# Fitting a minibinder to shikimate kinase

The starting design is a 70-residue helical minibinder that rests three of its helices against shikimate kinase from a Bacteroidales bacterium. Every structure and every verdict on binding here comes from computation, and none from experiment.

Target sequence: MTISLTGFMGCGKSSTGRALAERLGARFVDLDAEIVARQGRSIPEIFREGGESAFRAAELEALRAVIDEAGAADCDTVLALGGGTLTVPAARDLVFSRTRCVWLRTSLETIRERLGDVDASRPLFADAGKLFAARTPVYAQAPRVVDTDGLGPAEVAAAIESVFMQD

Starting binder sequence: QFFLEEIFKFFDENKSDSYEGLSKAFKELAEYAKKQGDEELAKEFLSIAEKSKDPDDLREIYIFLMGIYN

Co-folded model of the target and the binder:
Amino acid sequence: MTISLTGFMGCGKSSTGRALAERLGARFVDLDAEIVARQGRSIPEIFREGGESAFRAAELEALRAVIDEAGAADCDTVLALGGGTLTVPAARDLVFSRTRCVWLRTSLETIRERLGDVDASRPLFADAGKLFAARTPVYAQAPRVVDTDGLGPAEVAAAIESVFMQD
Amino acid sequence: QFFLEEIFKFFDENKSDSYEGLSKAFKELAEYAKKQGDEELAKEFLSIAEKSKDPDDLREIYIFLMGIYN
């Protein structure tokens, strides 16, 4: 079984994913780390050489490989997606058809607090708000959602486990 | 854009595989923003470097920066 975690940056995909994998005795896989490992290049290097389109192509390649390897594994896998992974239609199709995807729904206010930028008038936060709004409809396509506001990684991991126990 | 090249430089130079490397890269980016006269952006980058305690969160932030400044 492969469980994938999606959500905006700062929603705790990696920390929650590690906690969930520990609870389930599963492997934890971070998609961004897999991109670096498989490409043999840093993410800034990928962007410099081929822009965002090159990064999204490398991401899709890594995603397909990780999902195939997880399907062949003799243990469960928890896969933390990147904040932009589901914006690519082919990646979204893979994730929704081949994994049990959960949206870690976190308010922009909570994300701001976790990332250390509390002034909503600042240029970086304003741009993050636009991206948050643009991406929320994509994350909302996930078949399952867990709210993370006010919860730590262990509490969110327990909530995710409870969602699957209702199946 | 010129600011994007500094992002590439600081994250390449500081090795983005550890908290210390990522945190240092954000601190250098804060100093660059300050030199460009954007004290408020410098404060944002410094806050990110100091408050985020998970290297994976820092890595997602710089991917976000690549997307908005690319």

The binder's helix 4 supplies most of the interface. Its charged residues face the target's R18, D30 and D32, while its hydrophobic ones reach target residues including M9, I43, F55 and L131. On one flank, helix 1 lies against the target's S42 to R48 stretch. On the other, helix 3 follows the target from G116 to L124.

Each variant mutates the running best, initially this design, and is compared with it.

## Helix 1 and the surface around target P44

The first mutation, F8→L, shrinks an aromatic side chain that rests on the target's P44, F47 and R48. The variant ranks about the same, so F8 stays. There is no reliable pose to show where the leucine sits, but the tie suggests that the ring is not essential.

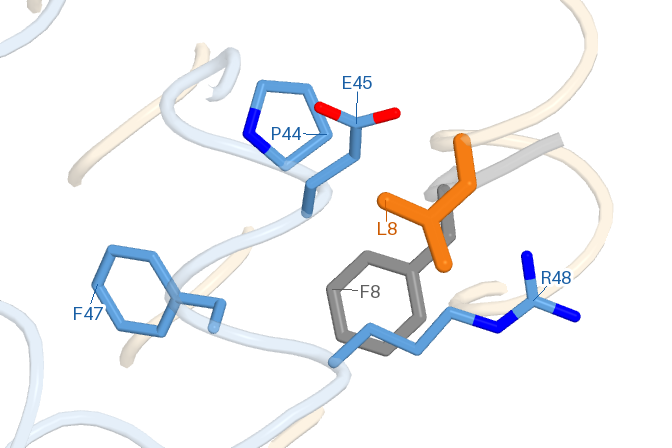
F8→L beside target P44, F47 and R48, with the old side chain in gray, the new one in orange and target residues in blue. Each close-up shows one of several predicted models, with close polar atoms joined by dashes; the discussion ignores those that don't recur across predictions.

D12→E lengthens an aspartate that hydrogen bonds to target S42 and forms a salt bridge with target R48. Computed binding hardly moves, and the running best keeps D12. The variant's placement is uncertain, though either acid could plausibly pair with the arginine.

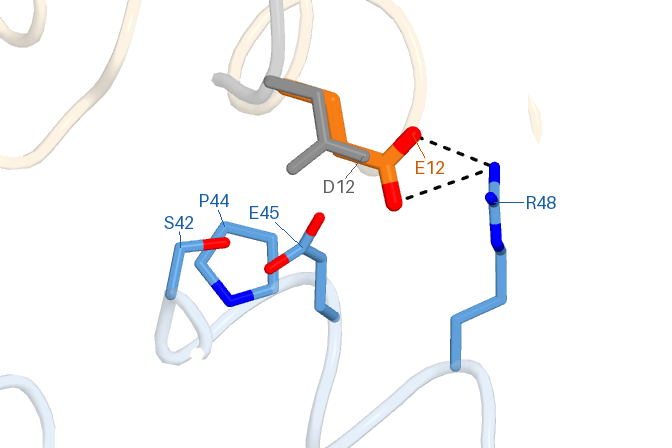
D12→E with target S42, P44, E45 and R48.

## Along the target's L115 to L124 stretch

On helix 3, E44 makes a salt bridge with target R122, leans on that residue and L124, and hydrogen bonds to the L124 backbone. E44→K reverses its charge. The variant ranks worse and is dropped. No dependable structure emerges, but the likely cost is that an attraction to the arginine becomes a repulsion.

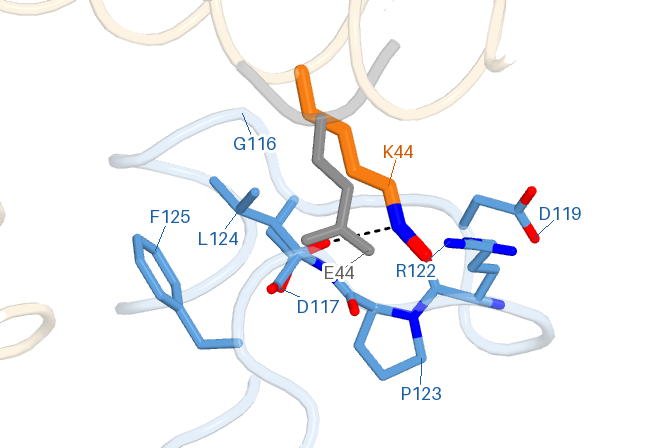
E44→K among target D117, D119, R122 and L124.

I61→L moves the branch point of a helix 4 side chain that touches target L115. The ranking is essentially unchanged, so I61 remains. The leucine contacts target M9 instead, and one hydrophobic contact may simply be worth about as much as the other.

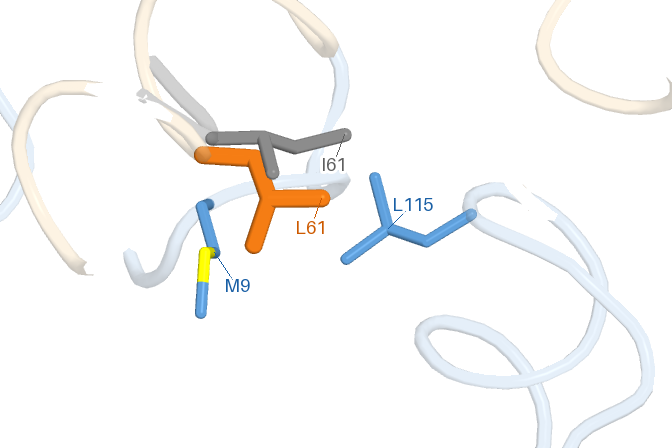
I61→L with target M9 and L115.

Back on helix 3, K51→N replaces a long, positive side chain lying against target G116 with a short, neutral amide. Computed binding goes up, making this the running best. The asparagine rests on the same glycine, so the contacts at this position do not explain the gain. A less flexible side chain may be easier to settle against the loop.

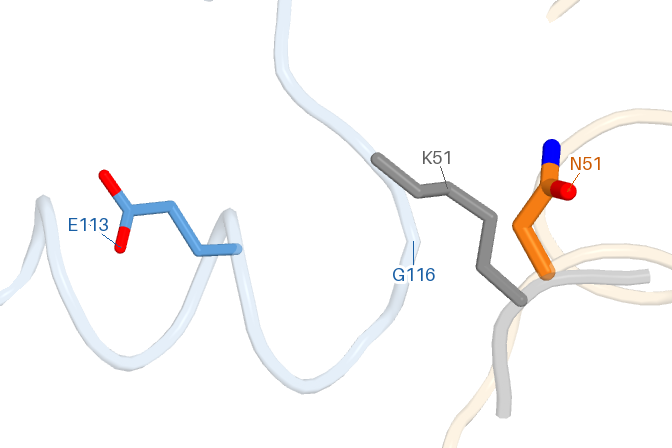
K51→N near target E113 and G116.

## Helix 4 and the middle of the interface

In the running best, the binder's E60 touches target M9, forms a salt bridge with K13 and hydrogen bonds to the backbone of G83. It also sits near the like charge of target D32. With E60→S, computed binding goes down, and the glutamate is retained. The variant has no trustworthy pose. Serine is neutral and probably too short to reach those partners, a loss that seems to outweigh any relief from D32.

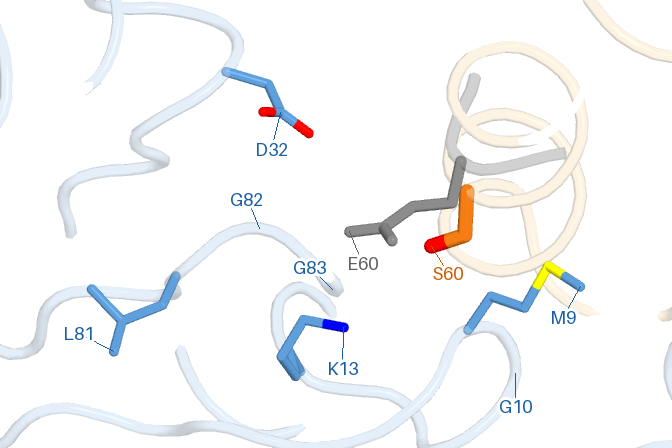
E60→S with target M9, K13, D32 and G83.

The next variant combines E60→R, Y62→D, I63→Y and F64→L. On the target, E60 pairs with K13, Y62 covers I43 and P44, I63 meets I43 and F55, and F64 nestles among M9, L124, D127, A128 and L131. The combination ranks far worse and is discarded. It cannot be placed reliably, and no single mutation can be blamed. A positive charge beside a lysine, an acid on a nonpolar patch and two reshaped hydrophobic contacts could all contribute.

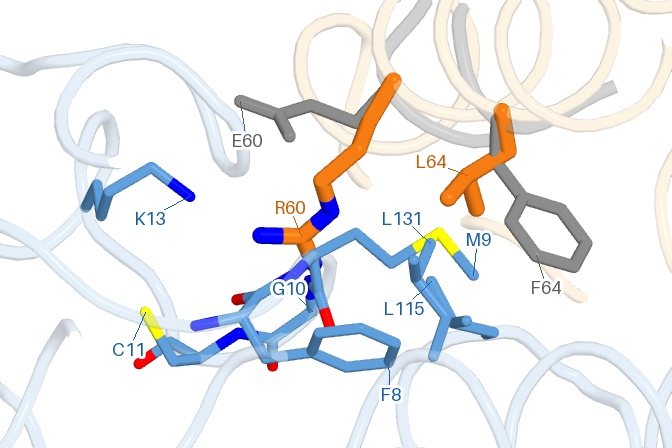
F64→L and E60→R, laid onto the earlier design's pose, with target M9, K13, L115 and L131.

G67→I adds a branched side chain where the binder's glycine only grazes target E52. This variant ranks better and becomes the running best. The isoleucine packs against target F47 and E52, and the binder's neighboring M66 gains contact with target I43 and P44. A few contacts elsewhere lapse, including the hydrogen bond from binder S47 to target G116. The benefit probably comes from filling space beside an aromatic ring, and replacing glycine may also steady the helix.

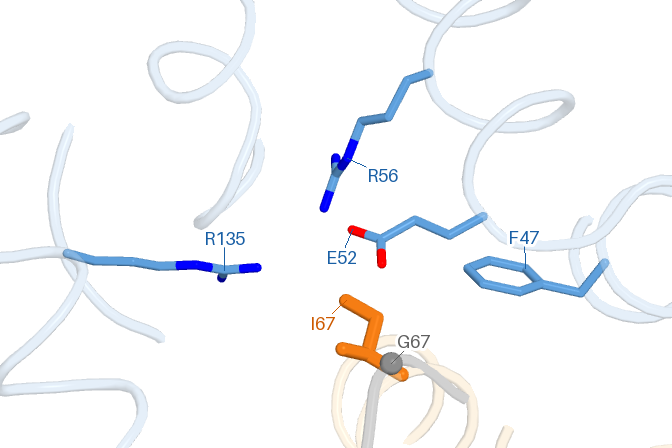
G67→I with target F47, E52, R56 and R135.

## The flanking helices and the central contacts

On helix 1, F11→H puts a more polar ring in place of one that now just brushes target P44. Computed binding holds level, and F11 is kept. The histidine sits more fully on the proline, but contacts elsewhere shift both ways: binder S47 regains its hydrogen bond, while binder D12 loses its bond to target S42. These changes may cancel.

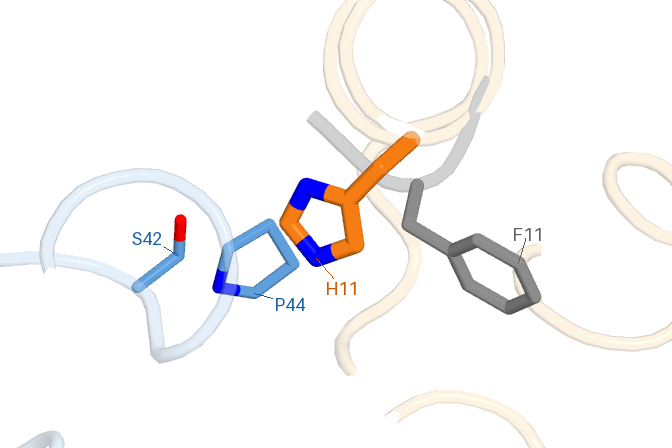
F11→H beside target S42 and P44.

E60→V and L65→V arrive together, replacing the glutamate that engages target K13 and G83 and a leucine that lies on target L124. Computed binding goes down sharply, and neither is kept. The pose is unresolved. Losing the acid again is a reasonable suspect, although the shorter side chain at 65 and valine's modest taste for helices could also matter.

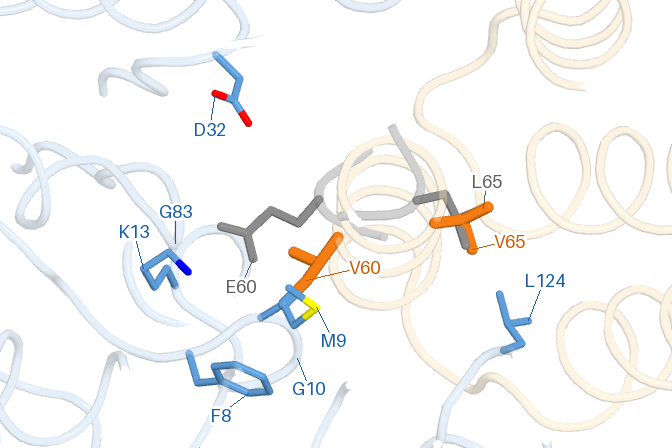
E60→V and L65→V with target M9, K13, G83 and L124.

S47→V changes a helix 3 serine that, in the running best, only skims target L115, G116 and D117. The two designs rank about equally, so the serine stays. Valine does settle against G116, but a small nonpolar contact on this loop apparently adds little.

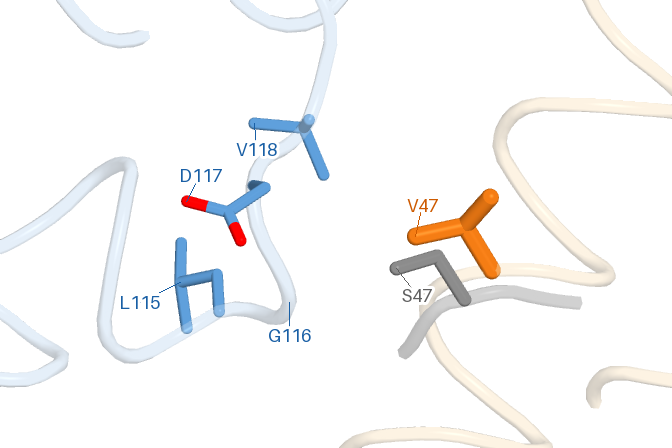
S47→V along target L115, G116, D117 and V118.

Another variant brings together F45→L, D54→S, I63→T and F64→Q. Beforehand, F45 touches target L124, D54 forms a salt bridge with target R18, I63 contacts target I43, F47 and F55, and F64 occupies the pocket by target M9 and L131. The result ranks far worse and is set aside. No convincing pose is found. Making two hydrophobic helix 4 residues polar is a likely cause, but it cannot be separated from the removed charge or the smaller residue at 45.

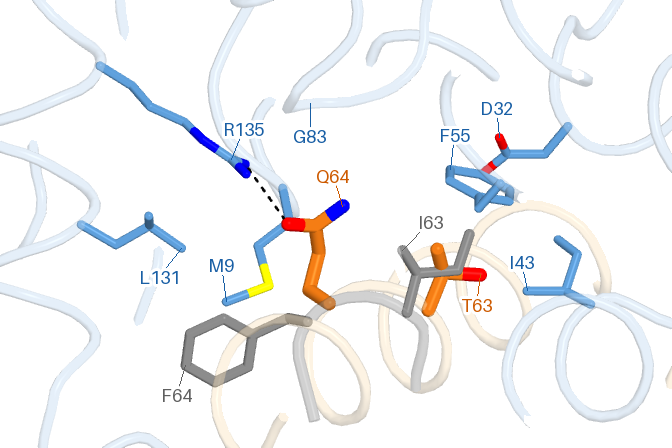
F64→Q and I63→T with target M9, I43, F55 and L131.

E44→D shortens the acid that pairs with target R122 and now also touches V118 and L124. Computed binding goes up, and the aspartate joins the running best. The salt bridge survives, while position 44 and binder L65 both lose contact with L124. Meanwhile, binder L41 reaches L124, binder I48 meets V118, and binder S47 again bonds to the target's G116 backbone. The shorter acid may let helix 3 sit more snugly while preserving the charge that lysine reversed.

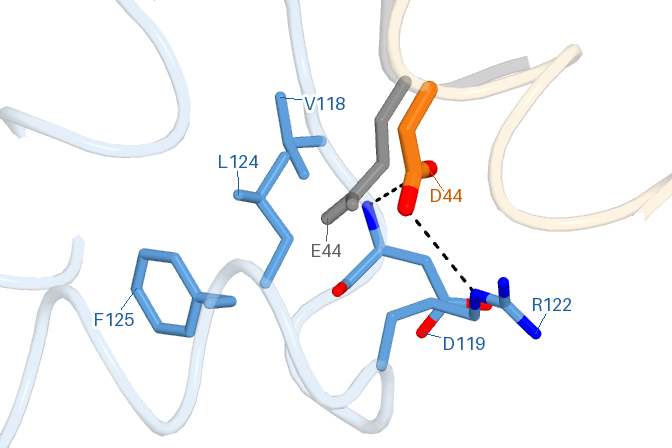
E44→D with target V118, R122 and L124.

N51→Y and E60→Y place large aromatic rings at two sites, one against target G116 and the other beside target M9, K13 and G83. Computed binding goes down steeply, leaving the running best as it is. Without a credible pose, crowding at either site is only a guess. Still, every variant that gives up E60 has ranked lower.

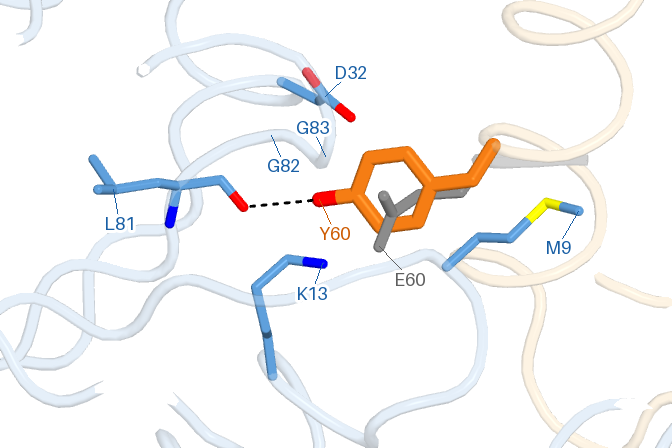
E60→Y with target M9, K13, D32 and G83.

## The rim of the interface

D12→E returns, now with D54→E, Y62→M and N70→Q. Going in, D12 bonds to target S42 and R48 but lies near the negative E45, and Y62 rests on target I43 and P44. D54 has only glancing contact with target S15 and R18, as does N70 with target F47, G51 and E52. The variant ranks better, and all four mutations carry forward.

E12 keeps the R48 salt bridge and lies against P44 and E45, while Q70 gains a hydrogen bond to E52. M62 covers the same pair as the tyrosine, and E54 hardly reaches the target. Longer polar side chains may help at the rim, but the credit cannot be assigned, and D12→E alone made no clear difference earlier.

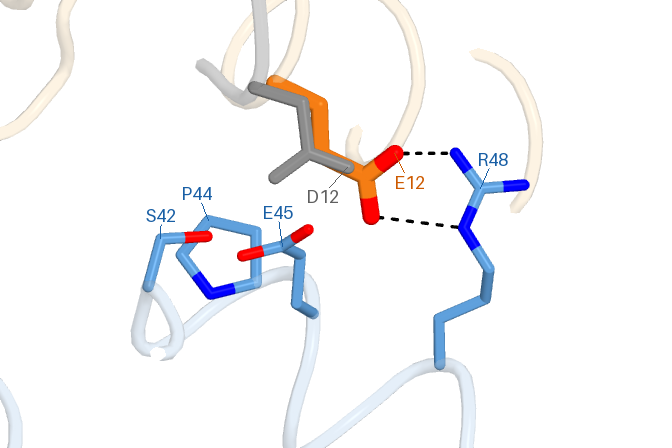
D12→E beside target S42, P44, E45 and R48.

F8→L is paired with K15→G. Here F8 touches target F47 and R48, while K15 sits in a binder loop with no consistent target contact. Computed binding goes up, and both enter the running best. L8 lies on target P44 and R48, and although G15 makes no steady contact either, its neighbor S16 now reaches P44. Since F8→L alone was neutral in the starting design, glycine may be helping the loop bend, but the surrounding sequence has changed too.

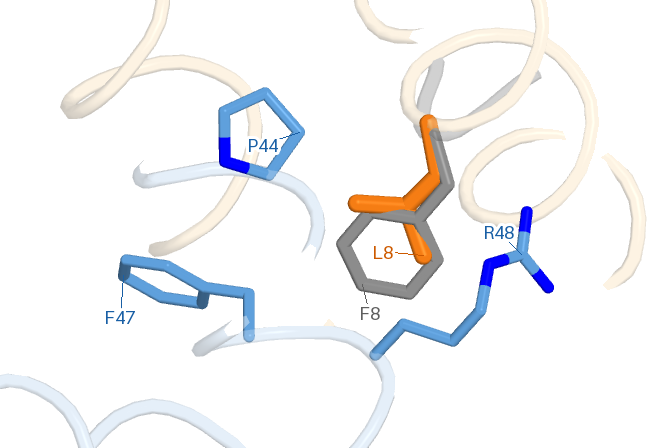
F8→L with target P44, F47 and R48.

D17→E and D56→E each extend an acid by one carbon. D17 is scarcely in contact with target V36, while D56 hydrogen bonds to target S14 and pairs with R18, close to the like-charged D30. The variant ranks better and takes over as the running best. E17 now packs against V36. E56 loses the hydrogen bond but still touches S14, pairs with R18 and sits near D30. The added reach toward V36 is a plausible explanation, though neither mutation is tested alone.

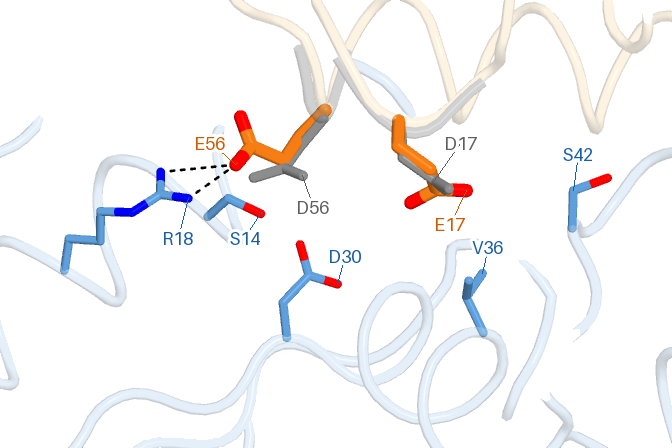
D56→E and D17→E with target S14, R18, D30 and V36.

## The whole interface

That last variant is the overall best. It ranks far better than the start, and its interface is predicted with confidence. It carries F8→L, D12→E, K15→G, D17→E, E44→D, K51→N, D54→E, D56→E, Y62→M, G67→I and N70→Q.

Final binder sequence: QFFLEEILKFFEENGSESYEGLSKAFKELAEYAKKQGDEELAKDFLSIAENSKEPEDLREIMIFLMIIYQ

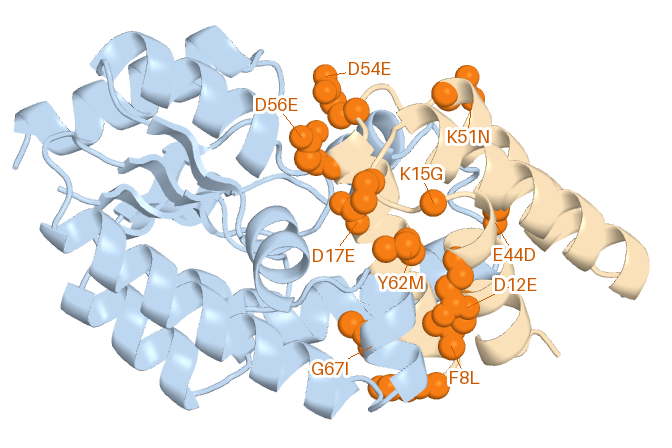
The final complex, with the target in pale blue, the binder in pale orange and side chains that differ from the start as orange spheres.

The predictions favor a hydrophobic face on helix 4: F64 in the target's M9 and L131 pocket, with M62, I63, M66 and I67 across the target's I43, P44, F47 and F55. Isoleucine is preferred to glycine at 67, while position 61 accepts isoleucine or leucine.

Around that face, they favor acids opposite the target's positive residues. The clearest cases are glutamate at 60 for target K13 and an acid at 44, preferably aspartate, for target R122. Glutamates at 12 and 56 likewise pair with target R48 and R18. Beside target G116, asparagine at 51 is preferred to lysine.

The changes to avoid, by these predictions, are replacing E60 and putting a positive charge at 44. Making positions 62 to 64 polar or reshaping I63 and F64 also looks risky, though that evidence comes only from combined mutations.